User: Here are the target, 3-hydroxyacyl-CoA dehydrogenase from Bacillota (possibly one domain of it), and an antibody Fv. How does the starting design sit?

Target: MLRYDYPYNGKRYLANLNTGEIHDLLNEKPQCQINEIINFKMADTYTEALVTLGFHTSYLKPNGCHYCLPSEDKG

Starting design: VH: EVQLVQSGAEVKKPGESLKISCKGSGYTFDDTYTGWVRQMPGKGLEWMGIIDYEDSLIRYSPSFQGQVTISADKSISTAYLQWSSLKASDTAMYYCARGTVSKELLGFWGQGTLVTVSS VL: DIQMTQSPSSLSASVGDRVTITCRASQSIGLVLNWYQQKPGKAPKLLIYAARTLHSGVPSRFSGSGSGTDFTLTISSLQPEDFATYYCQQLLNPPLTFGQGTKVEVK

Backbone model:
């Protein structure tokens, strides 16, 4: 279920600017701990999330969340 | 309608400073990026750098890091490219381009600013 | 840094020809690639973004394909206004490098 309130604004993907982890909020799980993430940008597509991470943190390798985006989980 | 209007052509001497501008209209700056691109006479396109208007994060090409300054004034929808000391090798066409990550990143281009640096 | 290599550097073609231009990334960029057209004395014009998505107002004879490292711009039936130089650009990670360009000339 997407989160429509600010700052999530109904966007599907969350890019964690501290860890490089990308979450798919359509598949959000309690283990994602989305409420604990404070430094992030929202994106409508996975590609947008990747580009945003690259612009904001060149040292973090993008990684899909094990729980909500396992298809992009790279360990 | 998105429009990017760049400042006019410049004729300068080596050692002089220069600040050229790129003013946008027809969209909001939220989540937008402005990139600067150099094209030397008869050559291809070279990415110089990009600025995120939301947080003013700037990324430079290694070739241009320390050689130019990219900045923006969000209140007037304007980005800038600036040299503190021009060289003859800075003679080129300079383009700005804008867009958002969710749509056409660097999809809208200004008309270019020709900068000529000669003694 | 991600290098973009276009081929060919130039080609000669006639109106009506099918034209294919390739772009190769030195590492995977997914679909984060734009194609541009530039005519002499003019600013570049976006043709295709996200590797395959046609920009608004661009004729349907233009198409993009590929993902990862290998990308192709195709013009299905070349028109007189299509003689120009074409560039690819990766936009996944700075530096946001361009290919060196492909000039499409009248045969």
């Amino acid at each position: 279920m997407l989160r429509y309130d600010y700052p999530y604004n109904g966007k599907r993907y969350l890019a964690n600017l501290n860890t490089g982890e990308i979450h798919d909020l359509l598949n959000e799980k309690p283990q994602c701990q989305i409420n604990e993430i404070i430094n992030f940008k929202m994106a409508d597509t996975y590609t947008e999330a990747l580009v945003t991470l690259g612009f904001h943190t060149s040292y973090l390798k993008p990684n899909g969340c094990h729980y909500c985006l396992p298809s992009e989980d790279k360990g | 309608e998105v429009q990017l209007v760049q400042s006019g052509a410049e004729v300068k001497k080596p050692g002089e400073s220069l600040k050229i501008s790129c003013k946008g209209s027809g969209y909001t700056f939220d989540d937008t990026y402005t990139g600067w691109v150099r094209q030397m006479p008869g050559k291809g396109l070279e990415w110089m750098g990009i600025i995120d208007y939301e947080d003013s994060l700037i990324r430079y090409s290694p070739s241009f890091q320390g050689q130019v300054t990219i900045s923006a004034d969000k209140s007037i929808s304007t980005a800038y490219l600036q040299w503190s000391s021009l060289k003859a090798s800075d003679t080129a066409m300079y383009y700005c381009a804008r867009g958002t990550v969710s749509k056409e990143l660097l999809g809208f281009w200004g008309q270019g600013t020709l900068v000529t640096v000669s003694s | 840094d991600i290098q973009m290599t276009q081929s060919p550097s130039s080609l000669s073609a006639s109106v009506g020809d099918r034209v294919t231009i390739t772009c190769r990334a030195s590492q995977s960029i997914g679909l984060v690639l734009n194609w541009y057209q530039q005519k002499p004395g003019k600013a570049p014009k976006l043709l295709i973004y996200a590797a395959r998505t046609l920009h608004s107002g661009v004729p349907s004879r233009f198409s993009g394909s590929g993902s990862g490292t290998d990308f192709t711009l195709t013009i299905s039936s070349l028109q007189p206004e299509d003689f120009a130089t074409y560039y690819c650009q990766q936009l996944l990670n700075p530096p946001l490098t361009f290919g060196q360009g492909t000039k499409v000339e009248v045969k």

Expert: Heavy-chain Tyr33, Ile50 and Leu105 and light-chain Pro94 and Leu96 surround the target's helical Phe55. Heavy-chain Val101 and light-chain Val32 cover target Val51, while heavy-chain Asp52, Glu54 and Asp55 form salt bridges with target Lys41. Numbering is sequential along each chain. All structures and binding effects here are computed, not measured.

User: Determine whether binding rises after heavy-chain S102R.

Expert: No, it is predicted to fall. This CDR-H3 serine grazes target Asp44 and Glu48. Arginine might seem suited to those acids, but the variant has no reliable pose, so contacts cannot explain the loss.

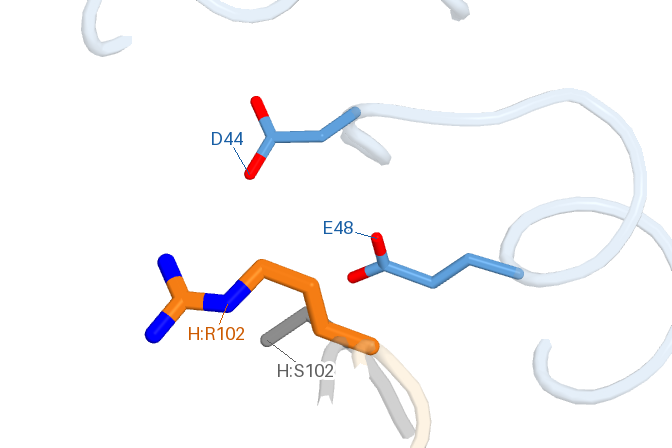
Heavy-chain S102R near target Asp44 and Glu48, with the old side chain gray, the new orange and the target's residues blue. Only one of the repeated predictions is pictured each time, with dashes for its possible hydrogen bonds; a bond that most other predictions lack is treated as absent in the text.

User: Does light-chain P94S make the association less stable?

Expert: Yes, it is predicted to become less stable. The CDR-L3 proline rests on target Phe55; with serine, the pose is uncertain. Proline's nonpolar surface and rigidity may both matter.

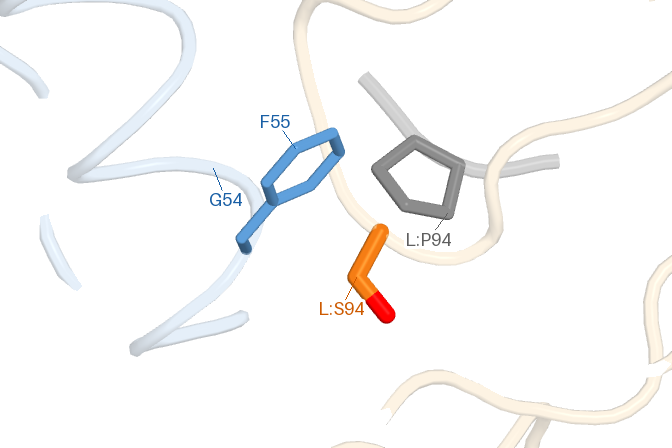
Light-chain P94S near target Gly54 and Phe55.

User: How does heavy-chain L57N/R59Y change affinity?

Expert: It probably lowers it, as modelled. In CDR-H2, Leu57 lies against target His56, and Arg59 hydrogen-bonds to the backbone of target Gly54 and Phe55. No dependable pose emerges, and neither edit can be blamed alone.

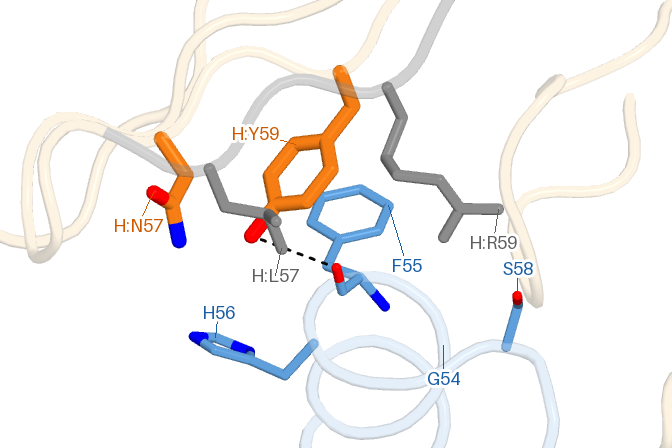
Heavy-chain L57N/R59Y near target Gly54, Phe55, His56 and Ser58.

User: Indicate whether heavy-chain V101A with light-chain G30D raises, lowers or preserves binding.

Expert: The pair raises predicted binding, and both edits carry forward. Ala101 keeps valine's packing on target Glu48 and Val51. In CDR-L1, Asp30 reaches target Leu50, where glycine had no steady contact, though it nears the like-charged target Glu72. Heavy-chain Asp52 loses its salt bridge, and light-chain Val32 leaves Val51. The added packing may help, but the credit cannot be divided.

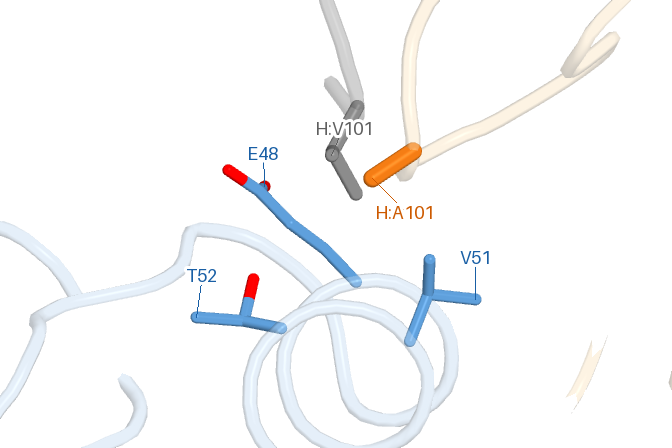
Heavy-chain V101A near target Glu48, Val51 and Thr52.

User: What consequence does heavy-chain Y33R have?

Expert: Little; predicted binding matches the best design so far, which stays. Arginine lies against target Phe55 as this CDR-H1 tyrosine does, suggesting an aromatic ring is optional. Heavy-chain Lys103 gains a salt bridge to target Asp44, while Ala101 loses its packing.

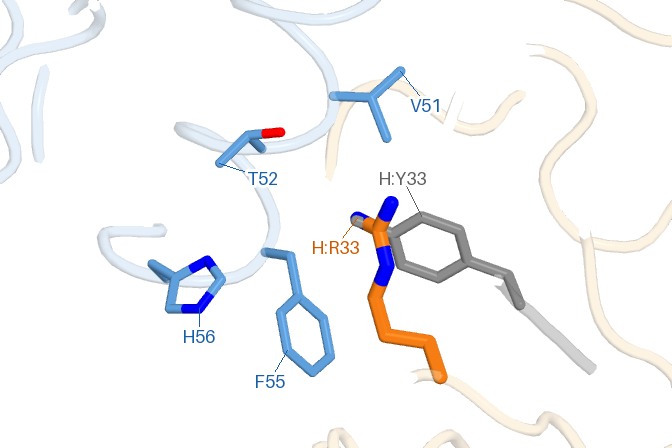
Heavy-chain Y33R near target Val51, Thr52, Phe55 and His56.

User: Does binding rise after heavy-chain A101Y/S102N?

Expert: No, it falls in the prediction. Tyr101 keeps target Glu48 and reaches Lys11 and Lys41, but leaves Val51. Asn102 only brushes Asp44 and Glu48, whereas serine packed on Glu48. Heavy-chain Asp55 loses its salt bridge and Arg59 its bond to target Gly54. The added bulk may shift the binder, though neither edit is isolated.

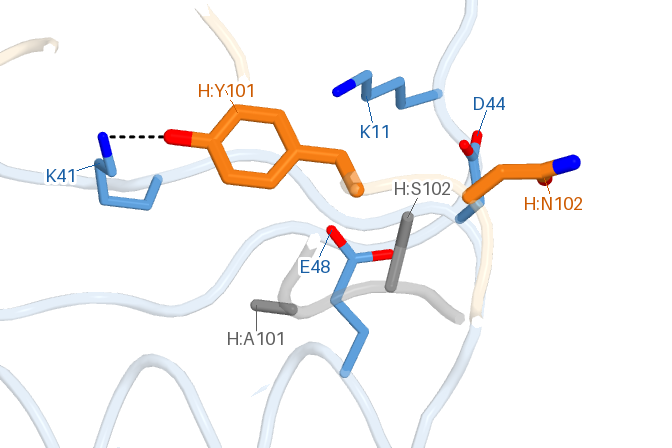
Heavy-chain A101Y/S102N near target Lys11, Lys41, Asp44 and Glu48, with the old binder laid onto the new pose.

User: Does light-chain D30N destabilize the association?

Expert: No, computed stability is about the same, so Asp30 stays. Asparagine keeps the contact with target Leu50 and removes the like charge beside Glu72, while heavy-chain Arg59 and Ala101 each lose a contact. The charge seems to matter little overall.

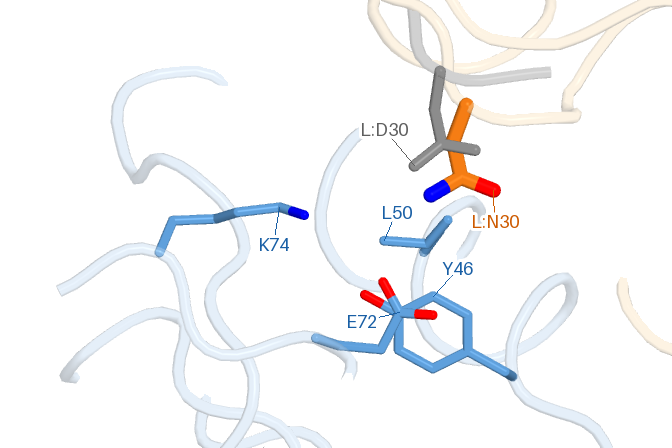
Light-chain D30N near target Tyr46, Leu50, Glu72 and Lys74.

User: How does heavy-chain T28S change affinity?

Expert: It probably leaves predicted affinity unchanged, and is not kept. Neither residue at this CDR-H1 position steadily touches the target. A hydrogen bond to target His56 merely passes from heavy-chain Asp55 to Asp52.

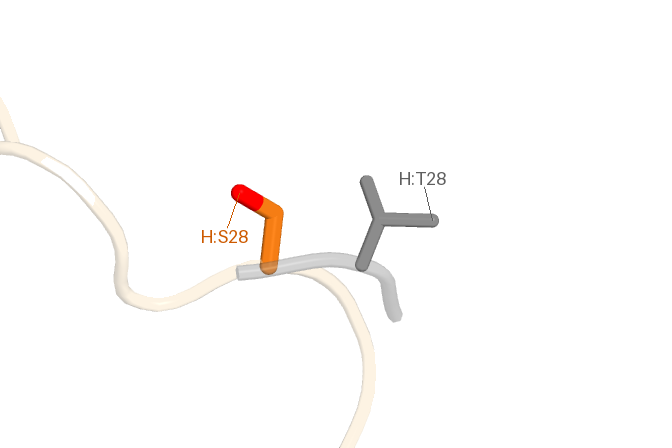
Heavy-chain T28S, with no target residue close enough to draw.

User: Does heavy-chain Y33Q/R59M raise, lower or preserve binding?

Expert: It lowers predicted binding sharply. Both original residues press on target Phe55, and Arg59 also hydrogen-bonds to Ser58 and the Gly54 and Phe55 backbone. Methionine's side chain cannot donate those bonds. The pose becomes unreliable, as in the earlier variant replacing Arg59, which suggests the arginine matters, though both variants carry another edit.

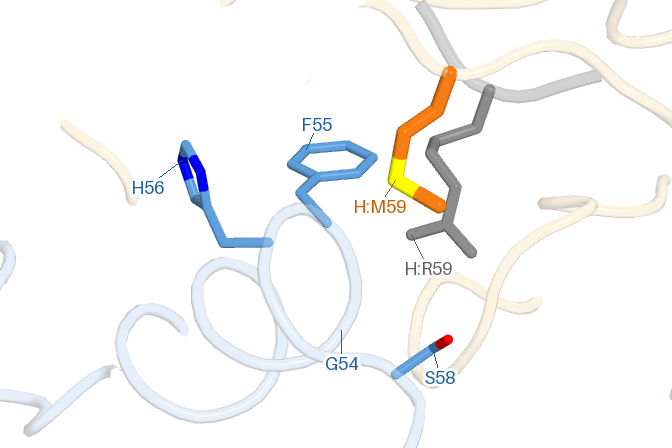
Heavy-chain R59M near target Gly54, Phe55, His56 and Ser58.

User: What consequence does heavy-chain L57A have?

Expert: Essentially none for predicted binding, so leucine stays. Alanine still touches target Phe55 but no longer His56, whose hydrogen bond shifts from heavy-chain Asp55 to Asp52. Leucine's extra reach appears dispensable.

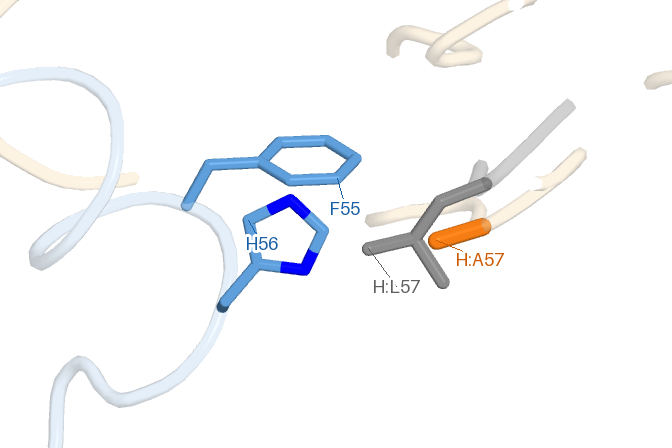
Heavy-chain L57A near target Phe55 and His56.

User: Determine whether binding rises after heavy-chain L105G.

Expert: No, it is expected to fall. This CDR-H3 leucine now only skims target Val51, and glycine makes no steady contact. Light-chain Pro94 and Leu96 gain packing, but heavy-chain Asp52 and Leu57 leave target Phe55, and Asp55 loses its salt bridge. Leucine may support the shape of the binding surface.

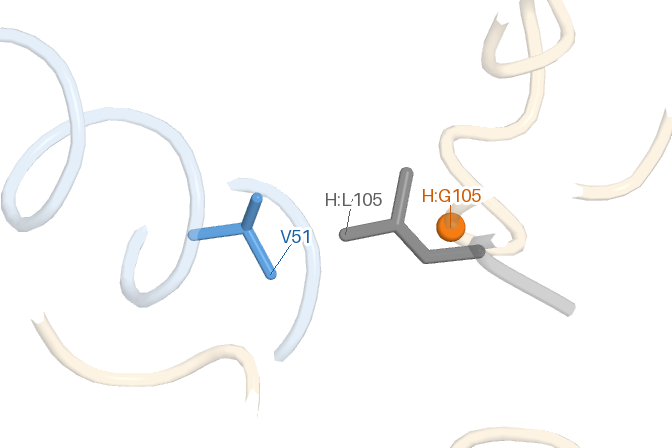
Heavy-chain L105G near target Val51.

User: Does light-chain N93G make the association less stable?

Expert: No, modelled stability is similar, and the edit is dropped. The CDR-L3 asparagine grazes target Gly54 and Ser58; glycine grazes only Gly54. Heavy-chain Arg59 loses its bond to Gly54, apparently at little cost.

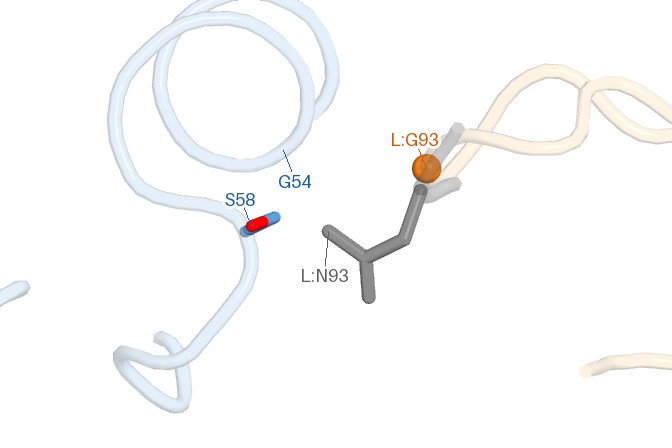
Light-chain N93G near target Gly54 and Ser58.

User: How does heavy-chain E104L change affinity?

Expert: It probably raises it, by prediction, giving a new best design so far. The CDR-H3 glutamate has no steady contact, whereas leucine packs against target Thr47 and Val51. Covering this largely nonpolar helix surface plausibly outweighs heavy-chain Asp55 losing its bonds to target Lys41 and His56. Heavy-chain Arg59 trades its backbone bond to Gly54 for one to His56.

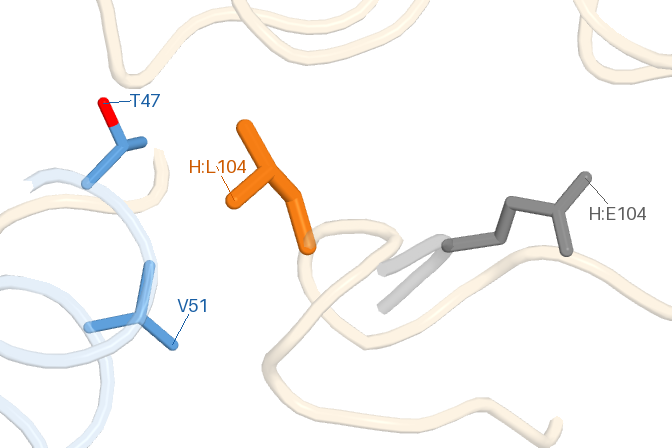
Heavy-chain E104L near target Thr47 and Val51, with the old binder laid onto the new pose.

User: Indicate whether light-chain L96Y raises, lowers or preserves binding.

Expert: It raises computed binding and carries forward. By now this CDR-L3 leucine has no steady target contact. Tyrosine lightly touches target Gly54 and Phe55, and heavy-chain Asp55 regains its salt bridge to Lys41. The ring may fill spare room, though such light contact explains little.

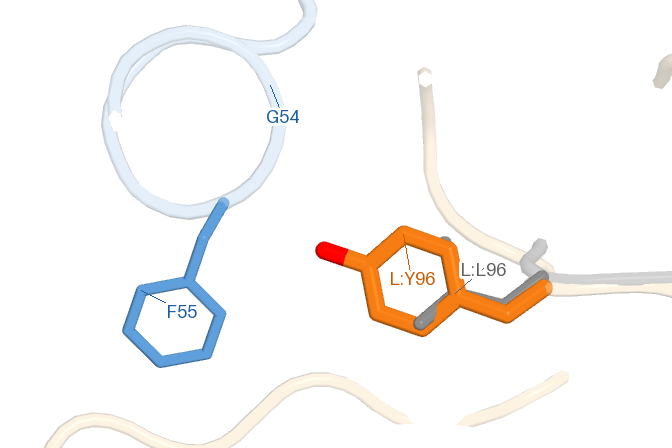
Light-chain L96Y near target Gly54 and Phe55.

User: What consequence does light-chain L91Y have?

Expert: Predicted binding becomes weaker, so leucine stays. It just reaches target Val51 from CDR-L3, while tyrosine packs against it. The contacts do not explain the loss, but closer contact alone is no guarantee of improvement.

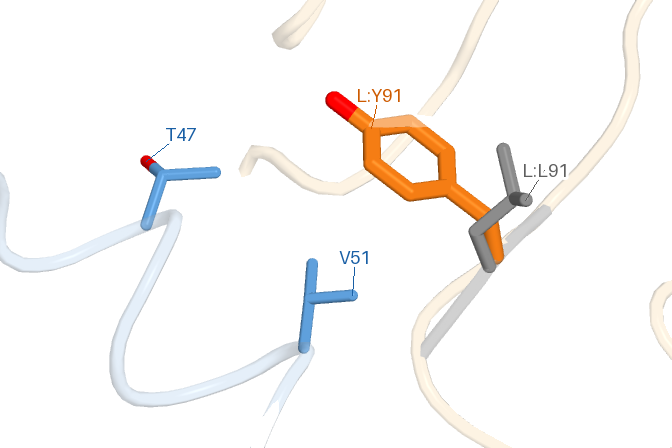
Light-chain L91Y near target Thr47 and Val51.

User: Does binding rise after heavy-chain L57R?

Expert: No, it stays flat in the prediction, and leucine remains. Arginine keeps the packing on target Phe55 and His56 and adds a hydrogen bond to the His56 backbone. The Lys41 salt bridge moves from heavy-chain Asp55 to Glu54. As with alanine, this position seems tolerant.

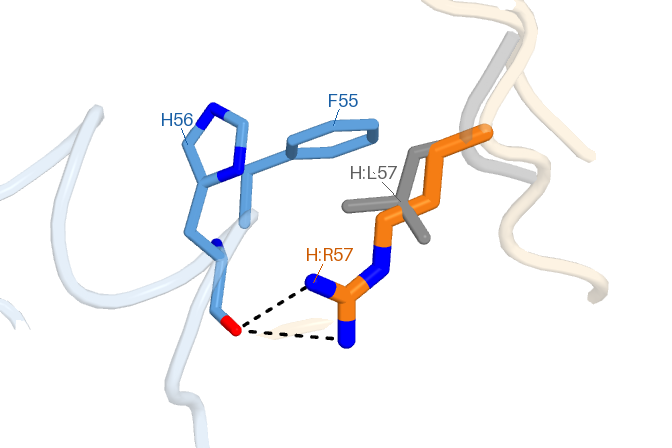
Heavy-chain L57R near target Phe55 and His56.

User: Which design is best overall?

Expert: The one combining heavy-chain V101A/E104L with light-chain G30D/L96Y. It is predicted to bind far better than the start, with moderate confidence in its interface.

Final design: VH: EVQLVQSGAEVKKPGESLKISCKGSGYTFDDTYTGWVRQMPGKGLEWMGIIDYEDSLIRYSPSFQGQVTISADKSISTAYLQWSSLKASDTAMYYCARGTASKLLLGFWGQGTLVTVSS VL: DIQMTQSPSSLSASVGDRVTITCRASQSIDLVLNWYQQKPGKAPKLLIYAARTLHSGVPSRFSGSGSGTDFTLTISSLQPEDFATYYCQQLLNPPYTFGQGTKVEVK

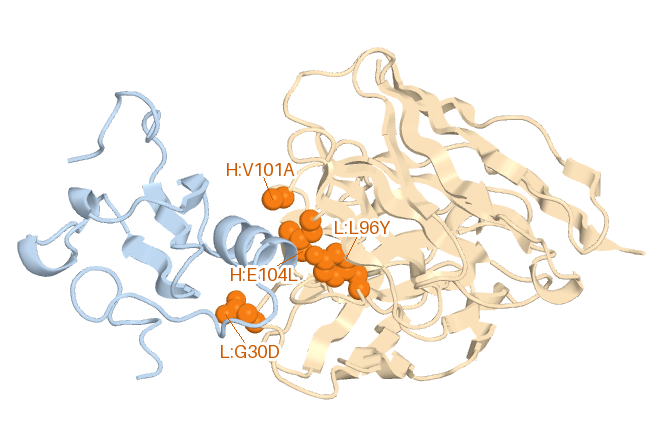
The final complex, with the target pale blue, the binder pale orange and the side chains that differ from the start as orange spheres.

User: What does this target want from a binder?

Expert: The predictions favor covering its helical Leu50, Val51 and Phe55. Heavy-chain Tyr33, Ile50, Asp52, Leu57 and Arg59 surround Phe55, with Arg59 also donating backbone hydrogen bonds. Val51 is met by small Ala101 and nonpolar Leu104 and Leu105 of the heavy chain, and Leu50 by light-chain Asp30, Val32 and Leu92. At the edges, a CDR-H2 acid pairs with target Lys41, and heavy-chain Ser102 rests on Glu48.

They also favor light-chain Pro94 and Tyr96, while tolerating arginine at heavy-chain 33, alanine or arginine at heavy-chain 57, and asparagine at light-chain 30. They disfavor arginine at heavy-chain 102, glycine at heavy-chain 105, serine at light-chain 94 and tyrosine at light-chain 91. On the evidence of paired edits only, they also argue against enlarging heavy-chain 101 and 102 together or replacing heavy-chain Arg59.